How does a small helical protein hold on to a surface where oily side chains sit among charged ones? That was the problem posed by a site on a polymerase beta nucleotidyltransferase domain-containing protein from Candidatus Woesebacteria. Leucine, isoleucine and tyrosine offered something to bury, while the nearby aspartates, arginine and asparagine needed either polar partners or continued access to water. All structures and changes in binding described here were computed, and none was checked by experiment.

The target sequence was: MKYLPKKHPSKIALDKIRKKYGLEIILLHGSQVSGKQHAKSDVDVAVLPKKGVKINTLDLIYDLSNVFATDRVDIVNIAHANPLLLQAVMSKSILISGDKSLYQALKLKAFNLYNDYLPYLEIERKSVLKNLEKYVTA

The starting binder, a 63-residue minibinder, was: MSEFEKIAKSIMKYSVVRGAGKDFLDDAIEFYEKNEDNPKAMKFLIKYLKRKQKEYEEEYKKQ

This binder met the target with its second and third helices. From helix 2, D27 and E30 hydrogen-bonded to target N56, F31 lay against target L58, D59 and Y62, and K34 paired with target D59. From helix 3, F44 and Y48 covered the target's nonpolar patch, while K47 and R51 formed salt bridges with target D71 and D74. Each mutant was built on the best design so far, which I'll call the baseline, and compared with it.

We began with N38H+K52E, which was far inferior by the score. The binder's loop residue N38 had grazed target Y62, and K52 in helix 3 had just reached target D74. The mutant could not be placed on the target with confidence, so its contacts were unknown. A carboxylate near D74 may have been repelled, but the histidine could also have contributed.

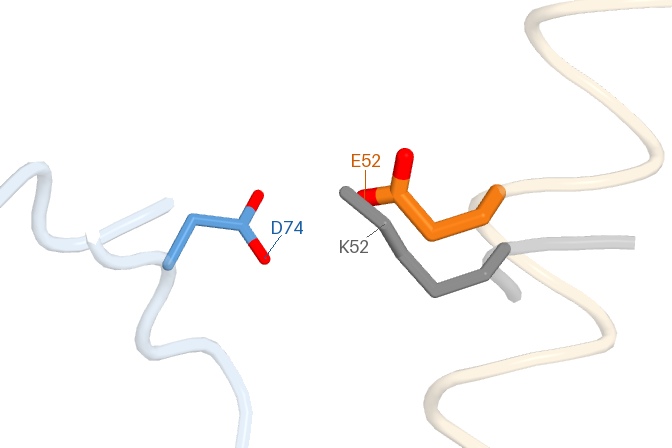
K52E beside target D74, with the mutant overlaid on the earlier pose, the old side chain in gray, the new in orange and the target residue in blue. The close-ups each come from a single predicted structure, whose polar contacts are dashed; the text follows the consensus of the predictions, so the two can differ.

Y14L+A41K outperformed the starting design in silico and became the baseline. Position 14, in helix 1, made no lasting target contact with either side chain. Position 41, in helix 3, still rested on target Y62, now with a lysine, whose methylene groups can lie along an aromatic ring. Elsewhere, binder D27 gained a hydrogen bond to target T57, and binder R51 a salt bridge with target D42. The credit could not be divided between the mutations.

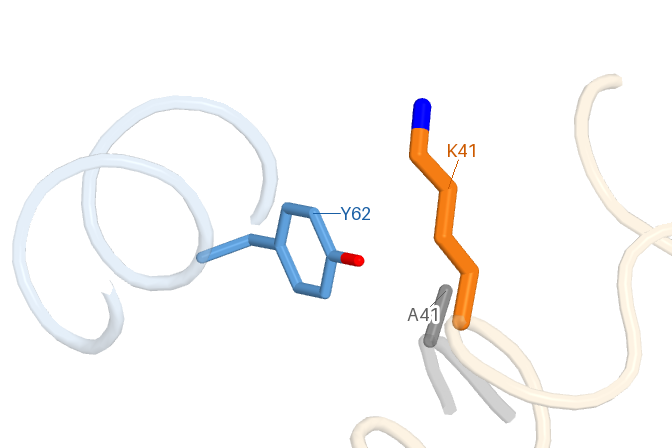
A41K next to target Y62.

With D27M+E30N+F31V, all in helix 2, the design underperformed badly in silico. Methionine kept the backbone hydrogen bond to target N56 but lost the aspartate's bonds to target T57. N30 only brushed N56, where glutamate had hydrogen-bonded, and V31 reached target L58 but no longer D59. Binder K41 and F44 found new contacts, which apparently did not make up for these losses.

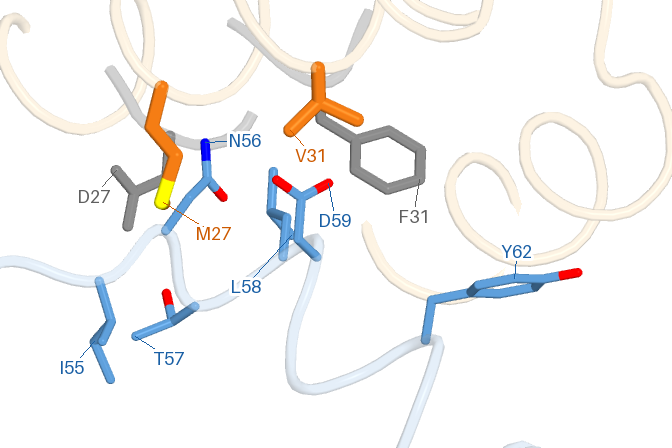
D27M and F31V against the target stretch from I55 to D59, and Y62.

K9E+M12E+V16H came out about level by the score, so the baseline stayed. All three positions lay in helix 1 and had no persistent contact with the target before or after, which probably explained why so much added negative charge was tolerated.

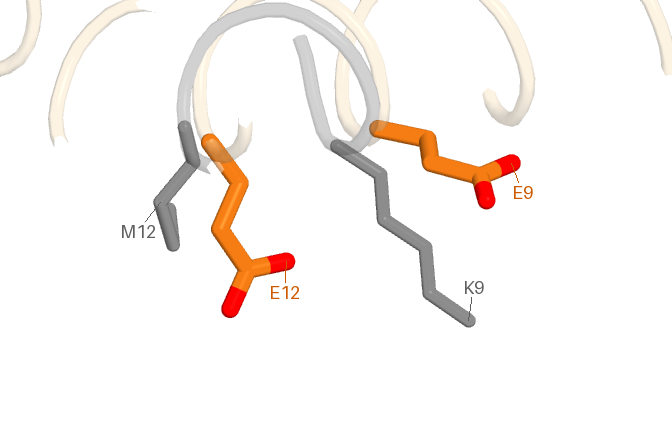
K9E and M12E, with no target residue near enough to draw.

For F24M+Y48F, the score was essentially unchanged, and neither mutation was kept. In helix 2, methionine only skimmed target L58, which the phenylalanine had pressed against. In helix 3, F48 covered target L58 and I61 just as tyrosine had, suggesting that the hydroxyl was dispensable. The bridge from binder R51 to target D42 disappeared, but so did the like-charge approach of binder E55 to target D42 and D74.

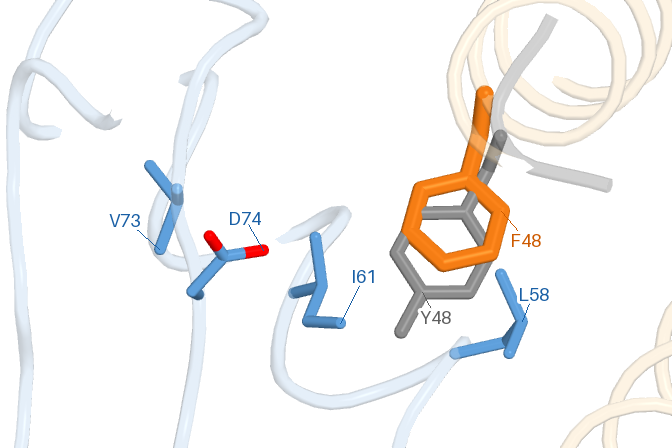
Y48F among target L58, I61, V73 and D74.

V16H+F24M+Y60L was superior by the score, and all three mutations were carried forward. Binder positions 16 and 60 stayed clear of the target, and M24 again loosened the contact with target L58, so the interface did not explain the gain. V16H and F24M had each appeared in a neutral mutant, which hinted at Y60L or the combination, but Y60L was never tested alone.

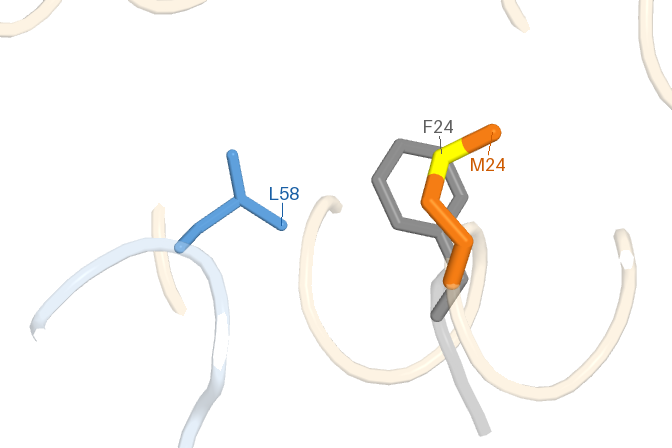
F24M near target L58.

D27N+E55D underperformed this new baseline in silico. Asparagine kept much of the aspartate's network but lost the hydrogen bond to the backbone of target T57, perhaps because a neutral amide is a weaker acceptor than a carboxylate. Shortening binder E55 withdrew its charge from target D42 and D74, which should have been welcome, yet the pair was rejected. Binder L45 also lost touch with target L58.

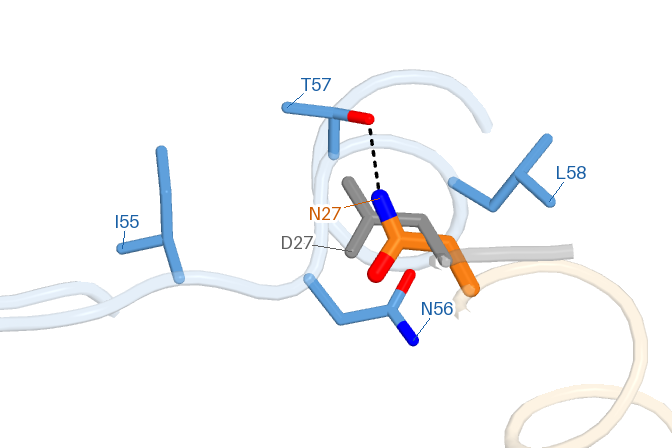
D27N alongside target I55, N56, T57 and L58.

The score judged K34N+F44I far inferior. Asparagine at 34 gave up the salt bridge with target D59. The ring of binder F44 had spanned target L58, I61 and Y62, whereas the smaller, branched isoleucine met only Y62, and the binder shifted on the target. Either the lost ion pair or the reduced nonpolar cover could have been costly.

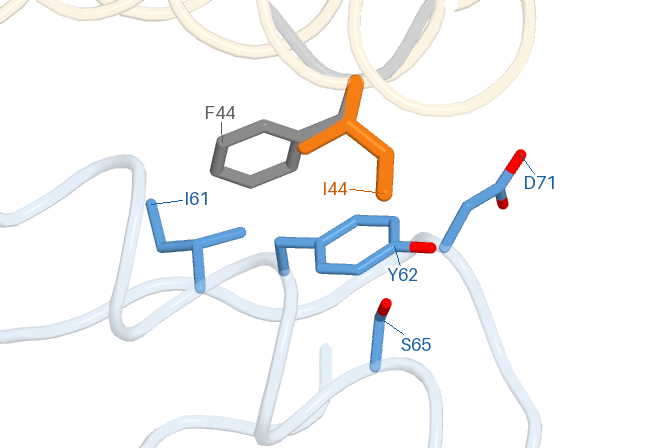
F44I with target I61, Y62, S65 and D71, the old binder overlaid on the new pose.

M24Y+E30Y+K41I also underperformed by a wide margin in silico. Y24 settled against target T57, and I41 stayed on target Y62. Y30, however, traded the hydrogen bond to target N56 for glancing contacts, and binder F44 left target L58 while picking up D71. The added bulk seemed to have disturbed the existing fit.

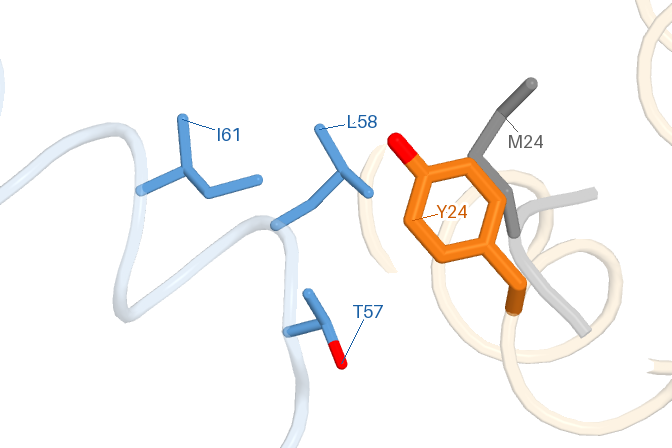
M24Y near target T57, L58 and I61.

Next came K41F+L45H+E58D, far inferior by the score. Binder K41 had rested on target Y62 and binder L45 on target L58, while the binder's own E58 had no regular partner. No reliable pose emerged for the mutant. A polar imidazole facing a leucine was one plausible cause, and crowding by the new phenylalanine another.

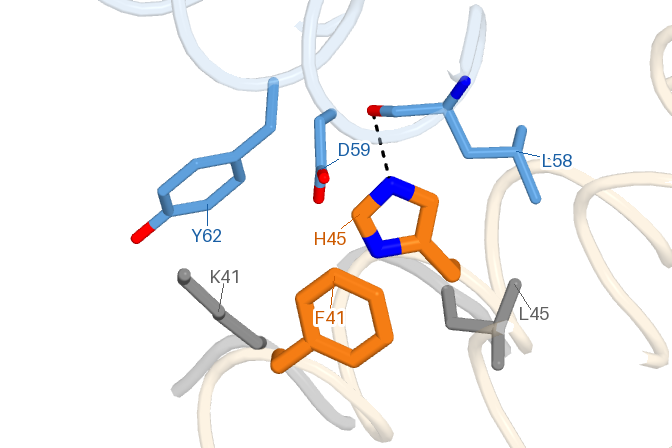
L45H and K41F, shown with target L58, D59 and Y62.

D27E+F31Y+E58D underperformed in silico. E27 preserved the hydrogen bonds to target N56 and T57, Y31 still lay on target L58 and D59, and binder position 58 remained out of contact. Apart from binder L45 slipping off target L58, the contacts offered little explanation. Even conservative mutations carried a predicted cost when combined.

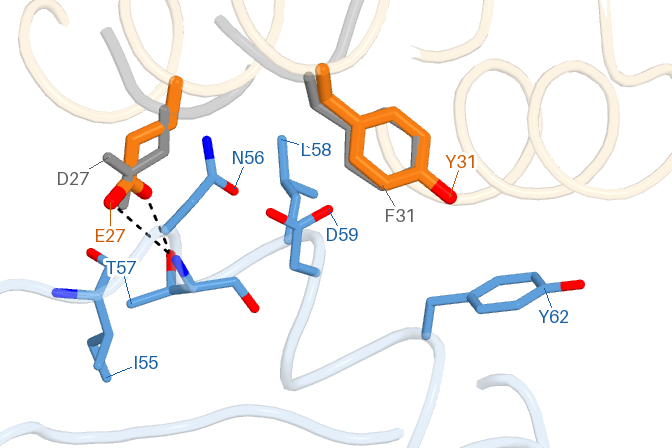
D27E and F31Y facing target N56, T57, L58, D59 and Y62.

K9E on its own was neither superior nor inferior to any clear degree by the score, and it was set aside. Neither side chain engaged the target, so charge at this helix 1 position appeared to matter little.

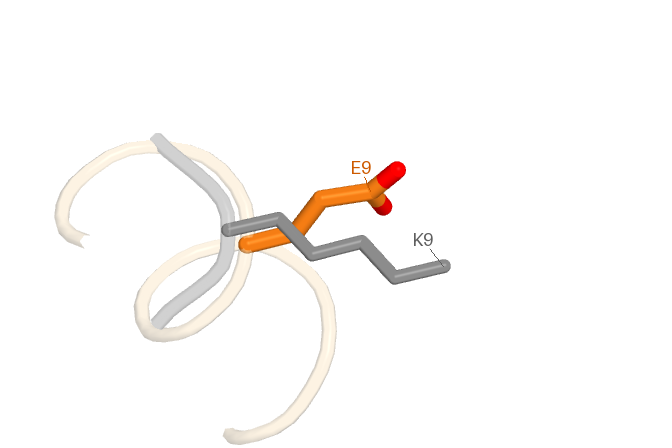
K9E, with no target residue within drawing range.

In silico, D27E+A28V+K41R heavily underperformed the baseline. E27 again kept its hydrogen bonds, and R41 stayed on target Y62. V28, in helix 2, pressed on target L58, which alanine had scarcely reached, but binder F44 and L45 both lost that leucine. The valine may have wedged helix 3 away, although it was not tested separately.

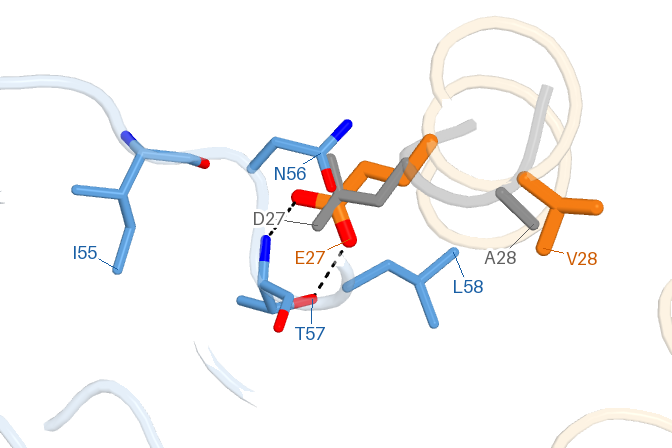
D27E and A28V beside target I55, N56, T57 and L58.

Y48M scored about even with the baseline and was not adopted. The flexible methionine kept target L58 but exchanged I61 for D71, and the pose moved. Binder L45 left target L58, while binder R51 switched from target V73 and D74 to D71. That alternative acidic partner may have cushioned the rearrangement.

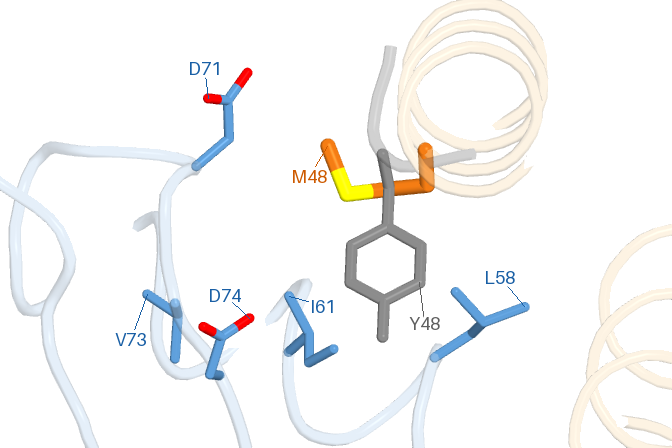
Y48M amid target L58, I61, D71, V73 and D74.

R18L outperformed the baseline in silico and replaced it. Neither arginine nor leucine at this helix 1 position held any contact with the target, but binder A28 now sat against target L58. As the only mutation, R18L earned the credit, presumably through an indirect effect on how the binder's helices fitted together.

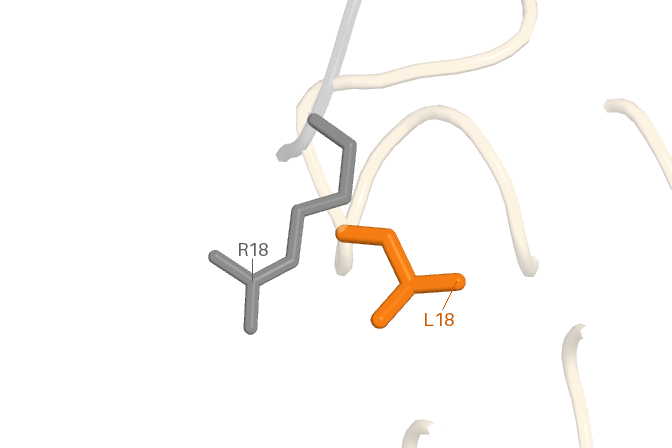
R18L, with the old binder overlaid on the new pose and no target residue close enough to show.

By the score, N35L+K40F+F44L was greatly inferior. Binder N35 and K40 had lightly touched target D59 and Y62, respectively, and their nonpolar replacements found no lasting partners. L44 retained target I61 and Y62 but fell short of L58. Binder A28 lost L58 too, and binder D27 lost a hydrogen bond to target T57. As with isoleucine, a smaller residue at 44 accompanied thinner coverage, though again other mutations were present.

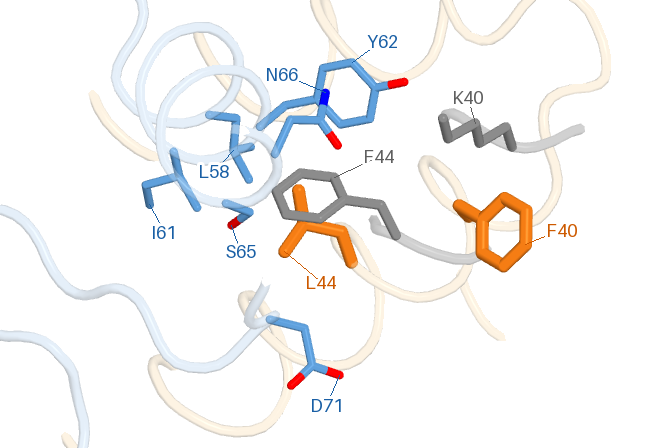
F44L and K40F opposite target L58, I61, Y62, S65, N66 and D71.

L45Y underperformed severely in silico. The tyrosine still contacted target L58, as leucine had, but binder A28 and F44 no longer did. This single mutation suggested that a large ring at 45 crowded its neighbors off the residue they had shared.

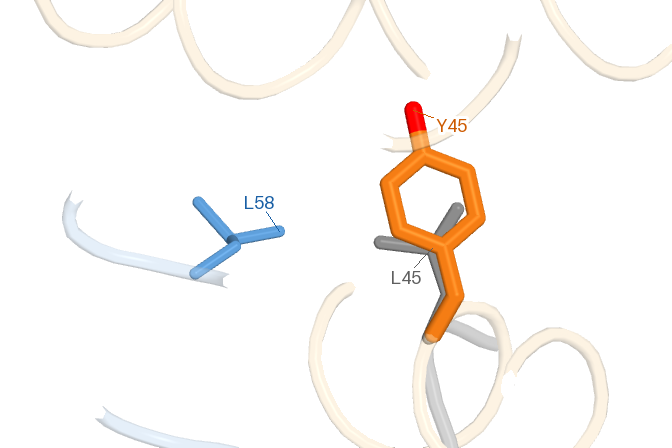
L45Y against target L58.

The best design overall was therefore the baseline reached with R18L, carrying Y14L+V16H+R18L+F24M+A41K+Y60L. It was far superior to the start by the score, and its interface was predicted with confidence.

Its sequence was: MSEFEKIAKSIMKLSHVLGAGKDMLDDAIEFYEKNEDNPKKMKFLIKYLKRKQKEYEEELKKQ

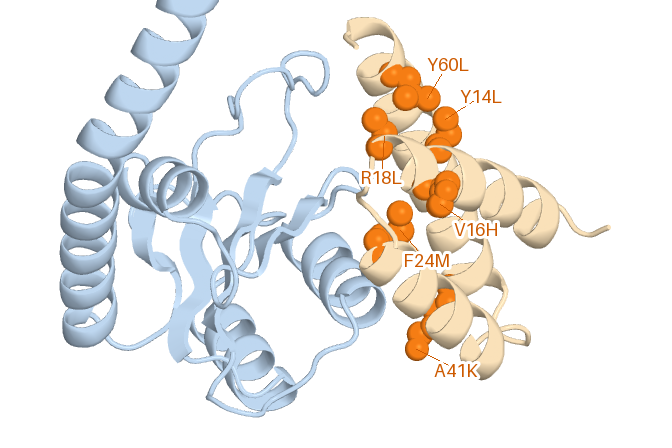
The final complex, with the target in pale blue, the binder in pale orange and side chains that differ from the start as orange spheres.

So what did this target want? The predictions favored a closely fitted nonpolar cover over target L58, I61 and Y62: phenylalanine at binder positions 31 and 44, a small alanine at 28 and leucine at 45. Position 48 accepted tyrosine, phenylalanine or methionine, and lysine at 41 lay on target Y62. Around that center, the favored design used binder D27 and E30 as hydrogen-bond acceptors for target N56, with D27 also holding T57. It met the target's acids with basic side chains, placing K34 at D59, K47 at D71, and R51 and K52 at D74.

The predictions disfavored tyrosine at binder position 45 and, less certainly because the mutations came in groups, smaller residues at 31 or 44, replacement of D27, E30 or K34, and an acid at 52. Most of the retained mutations lay away from the target, so the scaffold also deserved attention. At the interface itself, the clearest warning sign was binder F44 losing target L58, since every mutant that showed this loss was far inferior by the score.